# Fitting a minibinder to a fungal methionine sulfoxide reductase

The surface this binder covers is a mix of helix and loop on a fungal peptide-methionine (S)-S-oxide reductase, rich in aromatic rings and dotted with charges. The binder has 67 residues and meets it with two helices.

Target sequence: MTERATFAAGCFWGVEKAFQKHFKGDNIKTRVGYIGGIDAHPTYKKVCSGITRHAEALTLEYTPSPTINYPILCEFFYRMHDPTTLNSQGPDRGTQYRSAIFAHSPEQAEIARRVTKEVQETRYGRKKIVTEIVWKEEGSAGDNSGGKGIWAGALKWFDAEEYHQKYLDKNPHGYECPSHFLRW

Starting binder: GFMEVARQLLNVIDKIEEKLHKDSKKFGKYGGALKFLYQSAFRIRKEKKMRRLLRYAERVLKEIESQ

Predicted starting complex, target first:
């Protein structure tokens, strides 16, 4: 049975590369896109303005196994970026580059909080993780309940334009955020 | 003034994006510049800095068009 996880950790080109590389043997399927803002028709230009408050994000489908499950994905998310820089990642500043976990269920939100607490305690000490853990139940705000597409609770996912998909796979020498490296 | 330069700058960046949208190889080479230009265009508050960014954007577009 496939599951879905959605993460924001700065420029989504590097995030997609990091997850695809690490979970190569797990046959994950990824898309990069926009979520968490107020615009129903986001474009790269609009999101780069910061006015929509959408995050650049990665959504992935996976089949749970001994090598991949939601706790493992949450831990890897923390390994591959700096979760302590508010509304920025490396050289990229703006709310679109914020650290966030967009849960697809209340169970995912609970797991995300638990993993975050463990990472805070074991890796960051007094340096505060600022990652937003987002879960909004369906029907909590005049949402498009029952609408088509991908949703994280009440939050609609929007695919980024096709030319953004697998950007670093297609362009190995393209821009890669210098903050996207494994810290452990 | 500032608003006219800002309008000109965004028009140039839109042209850059349009060219890169159609050419994956150029998007690899210039995607970082596109990202930097959009980010910077929405943060700069001074006309002199905006004019400097406009000149940079025009050079990038000219390079893209020459290939």
């Amino acid at each position: 049975m496939t599951e879905r996880a959605t993460f924001a950790a700065g420029c989504f080109w590097g995030v997609e590369k990091a997850f695809q590389k690490h979970f190569k043997g797990d046959n994950i399927k990824t898309r990069v896109g926009y979520i968490g803002g107020i615009d129903a028709h986001p474009t790269y230009k609009k999101v780069c303005s910061g006015i929509t408050r959408h995050a650049e994000a990665l959504t992935l489908e996976y089949t749970p196994s001994p090598t991949i499950n939601y706790p493992i994905l949450c831990e890897f998310f923390y390994r591959m970026h700096d979760p302590t820089t508010l509304n920025s990642q490396g050289p990229d500043r703006g709310t679109q580059y914020r650290s966030a976990i967009f849960a697809h269920s209340p169970e995912q939100a609970e797991i995300a909080r638990r993993v975050t607490k463990e990472v805070q305690e074991t890796r960051y000490g007094r340096k505060k993780i600022v990652t937003e853990i987002v879960w909004k139940e369906e029907g909590s705000a005049g949402d498009n309940s029952g609408g088509k597409g991908i949703w994280a609770g009440a939050l609609k996912w929007f695919d980024a334009e096709e030319y953004h998909q697998k950007y670093l796979d297609k362009n190995p020498h393209g821009y890669e955020c210098p903050s996207h490296f494994l810290r452990w | 003034g500032f608003m006219e330069v800002a309008r000109q700058l965004l028009n140039v960046i839109d042209k850059i994006e349009e060219k890169l949208h159609k050419d994956s190889k150029k998007f690899g080479k210039y995607g970082g510049a596109l990202k930097f230009l959009y980010q910077s265009a929405f943060r700069i508050r001074k006309e002199k800095k905006m004019r400097r960014l406009l000149r940079y954007a025009e050079r990038v577009l000219k390079e893209i068009e020459s290939q």

All structures and outcomes here are computed, and none is confirmed by experiment. Each step alters the parent, meaning the best design so far. Changed residues always belong to the binder.

## Step 1: Glu17→Met, Lys35→Asp, Gln39→Met, Phe42→Ile

How are these changes expected to affect affinity?

Result: A large predicted decrease.

In the parent, Glu17 hydrogen-bonds to target Tyr163, Lys35 forms a salt bridge with target Asp92, Gln39 hydrogen-bonds to target Asp92 and Tyr97, and Phe42 rests on target Ser49. The variant has no reliable placement. Swapping a salt bridge for like charges may hurt, but no single change can be blamed.

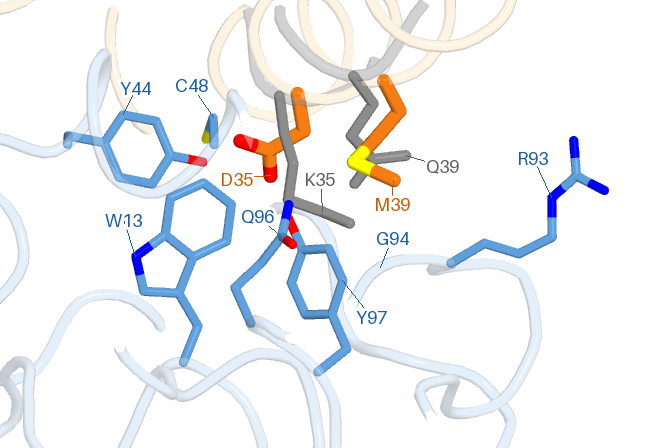
Lys35→Asp and Gln39→Met, overlaid on the parent's pose near target Trp13, Tyr44 and Tyr97, with old side chains gray, new ones orange and target residues blue. The close-ups each come from a single predicted structure, whose polar contacts are dashed; only those that persist from model to model count as bonds in the text.

## Step 2: Glu17→Asp, Phe42→Gln

Does this variant lose predicted affinity?

Result: Yes, a great deal.

Its position on the target is uncertain. The shorter Asp17 may not reach target Tyr163, and Gln42 gives up a broad ring beside target Ser49. Either could matter.

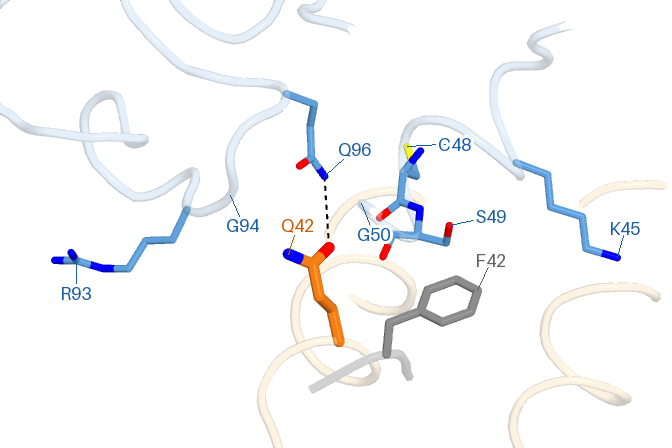
Phe42→Gln near target Lys45, Cys48 and Ser49.

## Step 3: His21→Leu

Does this change push modelled affinity up or down?

Result: Down.

Leucine on the first helix lies against target Tyr163, as histidine does. Binder Phe42 gains target Cys48, while binder Leu34 loses target Tyr44. The cost may lie in such shifts, since the local contact survives.

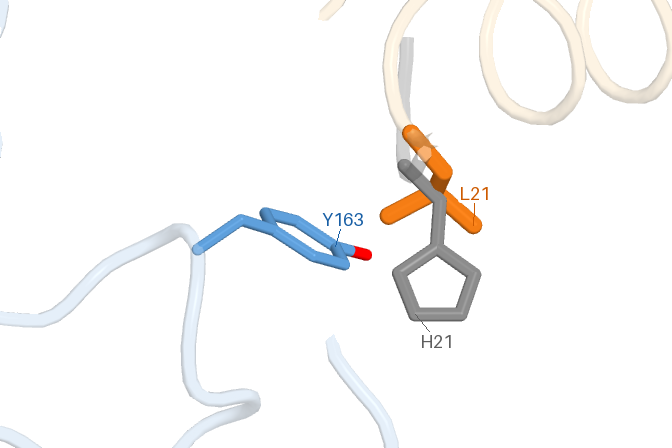
His21→Leu beside target Tyr163.

## Step 4: Arg43→Trp

Is this variant predicted to at least match the parent?

Result: No, it falls far short.

Arg43, on the second helix, only grazes target Arg93, yet the tryptophan variant cannot be placed with confidence. So light a contact does not explain the loss.

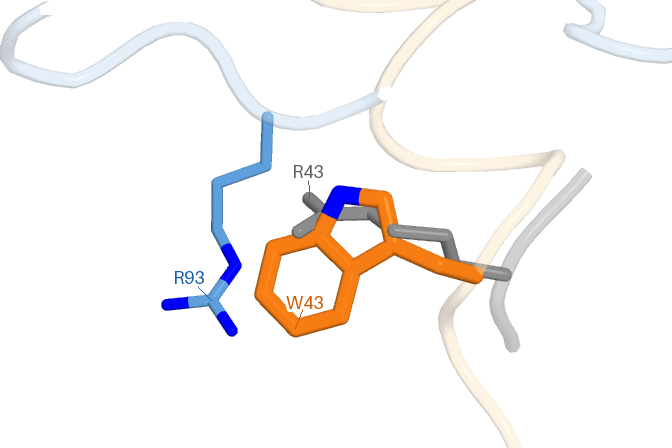
Arg43→Trp beside target Arg93.

## Step 5: Lys25→Ser, Tyr38→His

What is the expected effect on affinity?

Result: A steep predicted drop.

Lys25 only brushes target Asn171, whereas Tyr38 nestles against target Tyr44, Lys45 and Cys48. No dependable arrangement emerges. Histidine's smaller, more polar ring may fill that patch poorly, though its effect is not isolated.

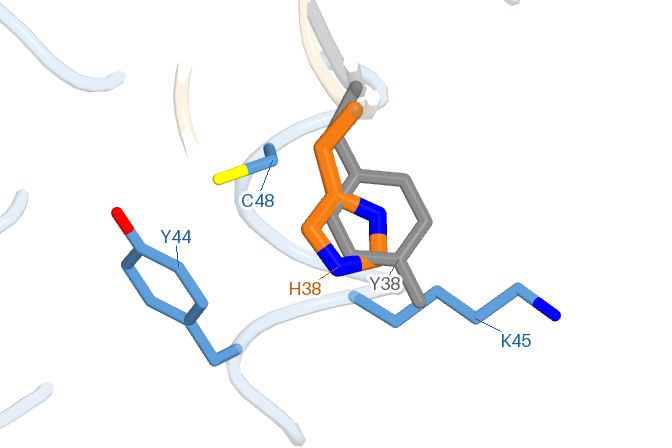
Tyr38→His among target Tyr44, Lys45 and Cys48.

## Step 6: His21→Ile, Phe27→Val, Gly32→Trp, Phe42→Trp

Do these changes cost predicted affinity?

Result: Yes, heavily.

In the parent, Phe27 sits among target Trp13, Tyr163, His164 and Tyr167, and Gly32 skims target Trp13, Tyr167 and Tyr175. Valine might leave a gap and Trp32 might crowd the rings. With the contacts at 21 and 42 also altered and no trustworthy pose, these remain guesses.

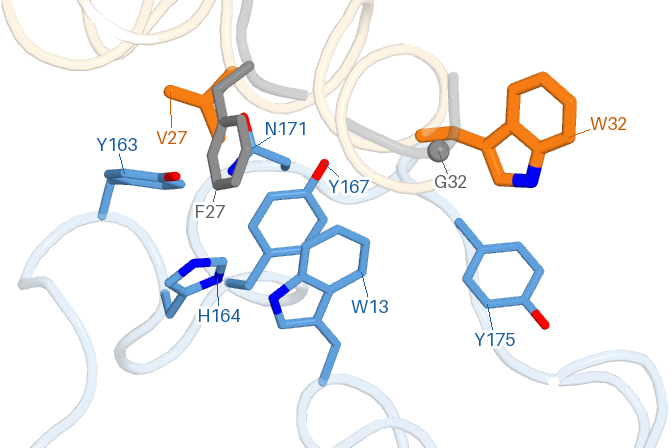
Phe27→Val and Gly32→Trp near target Trp13, Tyr163, Tyr167 and Tyr175.

## Step 7: Phe27→Leu, Gly28→Ala

Which way does computed affinity move?

Result: Sharply down.

Both parent residues make backbone hydrogen bonds to target Tyr167, and the variant finds no convincing fit. Leucine keeps position 27 hydrophobic but removes its flat ring, while alanine restricts the backbone at 28. Their effects cannot be separated.

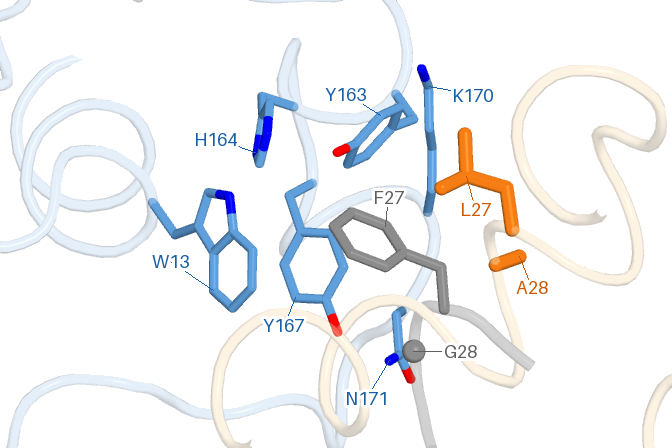
Phe27→Leu and Gly28→Ala near target Trp13, Tyr167 and Asn171.

## Step 8: Lys25→His, Arg43→Tyr

Does this pair meet the parent's standard?

Result: No, its predicted affinity is far lower.

His25 grazes target Asn171 just as lysine does, and Tyr43 brushes target Gly94 and Gln96 as well as Arg93. The changes remove positive charge, but these faint contacts leave the drop unexplained.

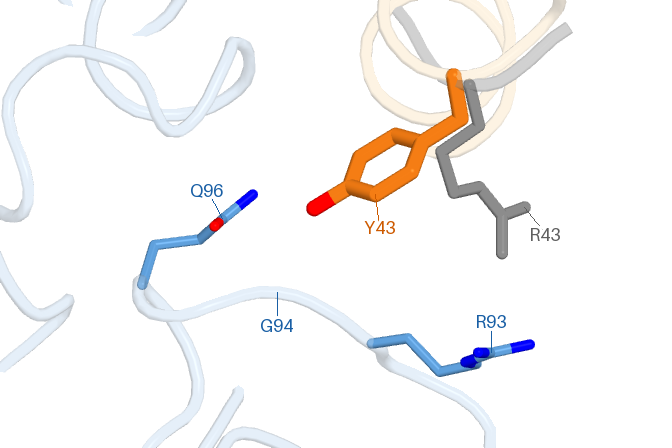
Arg43→Tyr near target Arg93, Gly94 and Gln96.

## Step 9: Gln39→Asn

What should happen to affinity?

Result: A predicted increase, making this the new parent.

Asn39 keeps the hydrogen bond to target Tyr97, trades the one to Asp92 for one to Gln96, and settles against Cys48. Binder Phe42 now reaches target Lys45, and binder Arg43 hydrogen-bonds to the backbone of target Cys48. The shorter side chain plausibly lets the second helix sit closer.

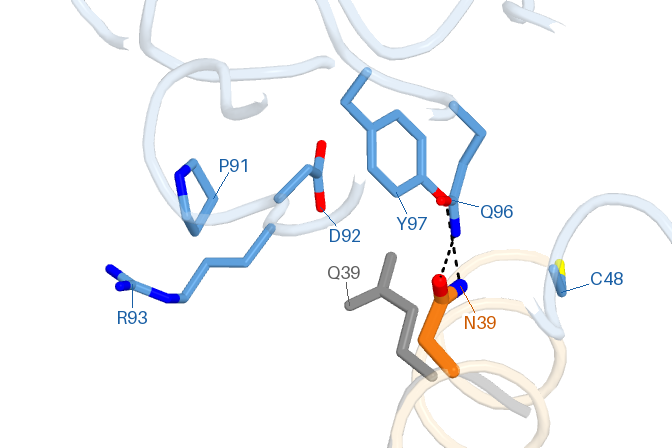
Gln39→Asn near target Cys48, Asp92, Gln96 and Tyr97.

## Step 10: His21→Lys, Asn39→Thr

Is predicted affinity lost?

Result: No, it rises, and both changes carry forward.

Lys21 still lies against target Tyr163. Thr39 keeps touching target Cys48 and Tyr97 but gives up asparagine's hydrogen bonds, and binder Arg43 loses its bond too. Binder Ser24 replaces Gly28 in a backbone bond to target Asn171. The contacts do not explain the gain, though a compact fit at 39 may matter more than its hydrogen bonds.

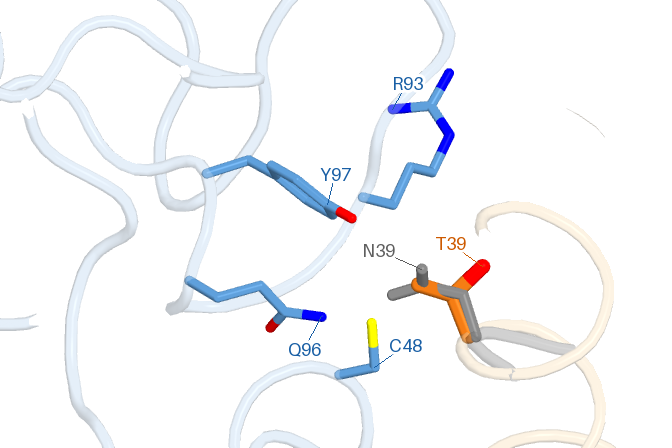
Asn39→Thr near target Cys48, Gln96 and Tyr97.

## Step 11: Phe27→Trp, Thr39→Asp

Does modelled affinity go up or down?

Result: Far down.

Trp27 keeps phenylalanine's neighbours, but a hydrogen bond to the backbone of target Tyr163 replaces the one to Tyr167. Asp39 hydrogen-bonds to target Gln96 and Tyr97, yet leaves Cys48 and brings negative charge close to Asp92. Repulsion is a plausible cause, as is the bulkier ring.

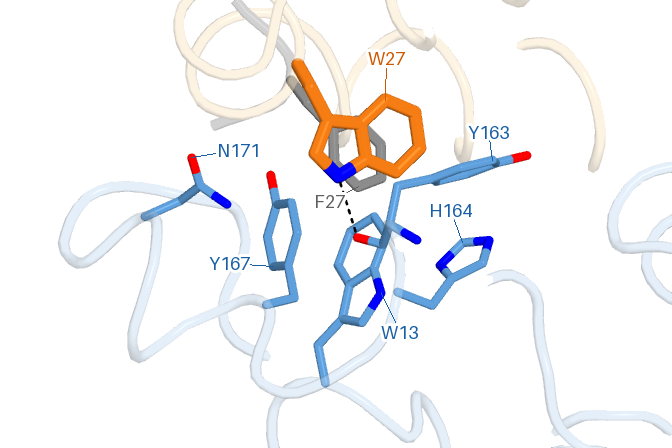
Phe27→Trp among target Trp13, Tyr163, His164 and Tyr167.

## Step 12: Glu17→Leu, Phe27→Ala

Is this variant expected to equal the parent?

Result: No, it trails by a wide predicted margin.

The model cannot settle on a placement. Leu17 removes a like charge near target Glu161 but cannot keep the side-chain hydrogen bond to Tyr163. Ala27 strips the ring from the aromatic cluster. Both losses could contribute.

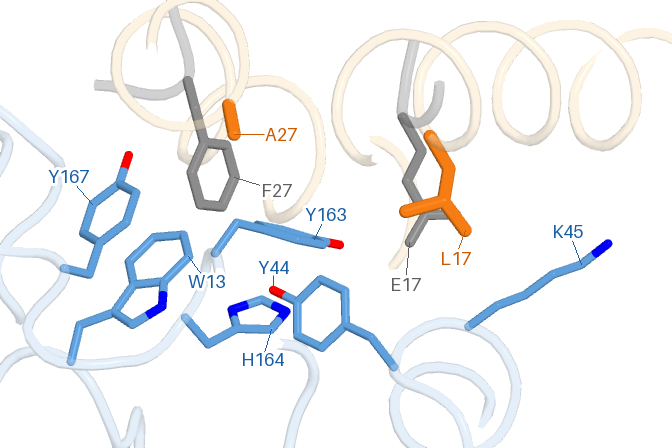
Glu17→Leu and Phe27→Ala near target Trp13, Tyr163 and Tyr167.

## Step 13: Lys21→Leu

What affinity change is expected?

Result: A large predicted decrease.

Leucine preserves contact with target Tyr163. However, binder Phe27 loses target Trp13, and the backbone bond to target Asn171 returns from binder Ser24 to Gly28. As in step 3, leucine alone fares worse than its parent, without a clear local cause.

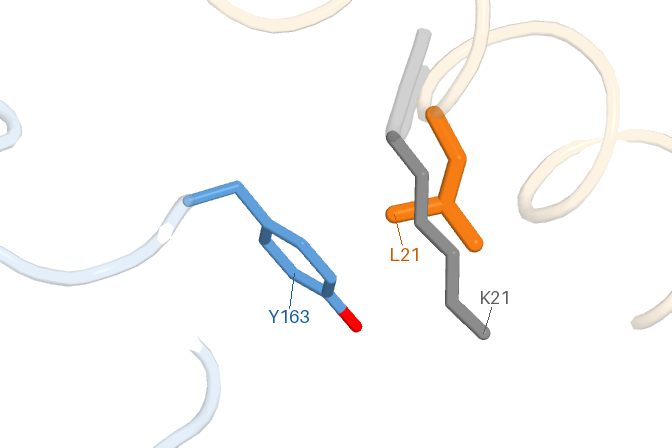
Lys21→Leu beside target Tyr163.

## Step 14: Lys35→Tyr

Does this change sacrifice predicted affinity?

Result: Yes, a lot.

Lys35 runs past target Cys11, Trp13 and Tyr175 and pairs with Asp92. Tyrosine keeps the aromatic neighbours and adds Tyr97, but loses Cys11 and offers Asp92 only a neutral hydrogen bond. The site seems to prefer a slender, positive side chain.

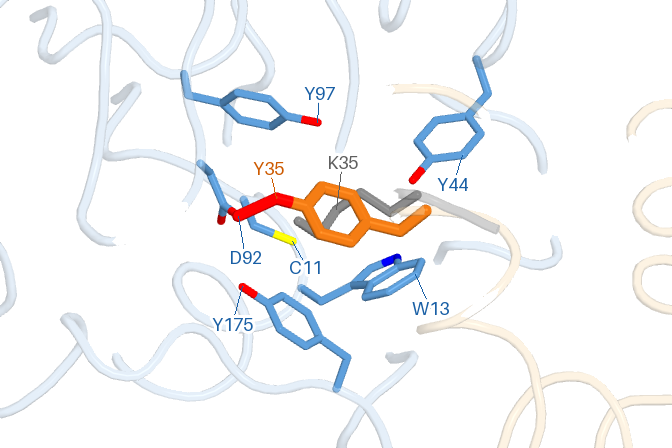
Lys35→Tyr near target Cys11, Trp13, Asp92 and Tyr175.

## Step 15: Leu9→Ala, Lys21→Leu, Gly28→Ser, Thr39→Asn

Which way do these changes push computed affinity?

Result: Up, and all four pass to the new parent.

Position 9 has no steady target contact before or after. Ser28 keeps the backbone bond to target Tyr167 and hydrogen-bonds to Asn171, while Asn39 restores bonds to target Gln96 and Tyr97. Leu21 touches target Glu161 as well as Tyr163. Binder Leu20 and Ser24 also close on Tyr163, as Phe27 leaves both it and target Trp13.

No change earns the credit alone. Leu21 loses twice by itself, so it is either tolerated here or useful only with these partners.

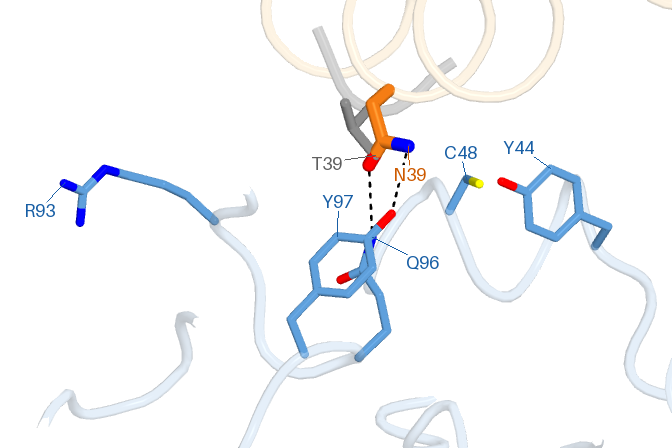
Thr39→Asn near target Cys48, Gln96 and Tyr97.

## Step 16: Leu21→Phe, Lys35→Arg

Does this variant hold its own against the parent?

Result: No, its predicted affinity is much weaker.

Phe21 keeps target Glu161 and Tyr163 as neighbours. Arg35 keeps the salt bridge to target Asp92 but touches Tyr44 instead of Tyr97, while binder Leu34 loses Tyr44. Extra bulk at either position may disturb the fit.

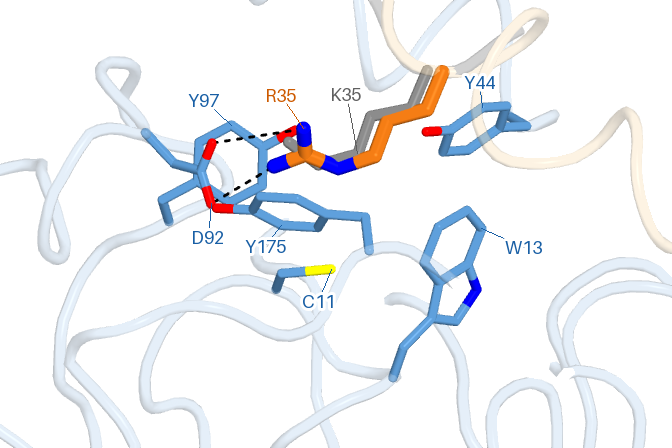
Lys35→Arg near target Tyr44, Asp92 and Tyr97.

## The final design

The best design comes from step 15 and differs from the start by Leu9→Ala, His21→Leu, Gly28→Ser and Gln39→Asn. Its interface is modelled confidently, and it is predicted to bind far better than the starting binder.

Final sequence: GFMEVARQALNVIDKIEEKLLKDSKKFSKYGGALKFLYNSAFRIRKEKKMRRLLRYAERVLKEIESQ

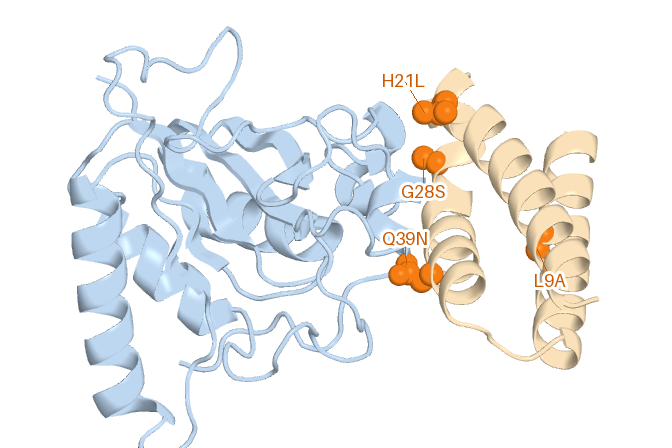
The final complex, with the target pale blue, the binder pale orange and side chains that differ from the start as orange spheres.

## What this target wants

The predictions favor a slim cation at binder position 35, where lysine lies among target Cys11, Trp13, Tyr97 and Tyr175 and pairs with Asp92. At 39 they favor a short, neutral side chain against target Cys48, with asparagine the best supported. Binder Tyr38 and Phe42 lay aromatic rings over the target helix around Lys45 and Cys48, flanked by Asp14's salt bridge to Lys45 and Arg43's bond to the Cys48 backbone.

On the other side, binder Glu17, Leu20, Leu21 and Ser24 gather around target Tyr163. Small residues at 28, 31 and 32 let the backbone hydrogen-bond to target Tyr167, and Ser28 also reaches Asn171.

The predictions discourage negative charge near target Asp92, bulkier residues at 35, aromatics at 43 and leucine introduced alone at 21. Every variant replacing Glu17 or Phe27 also fares badly, although those changes never come singly and Phe27 is not among the final design's main contacts.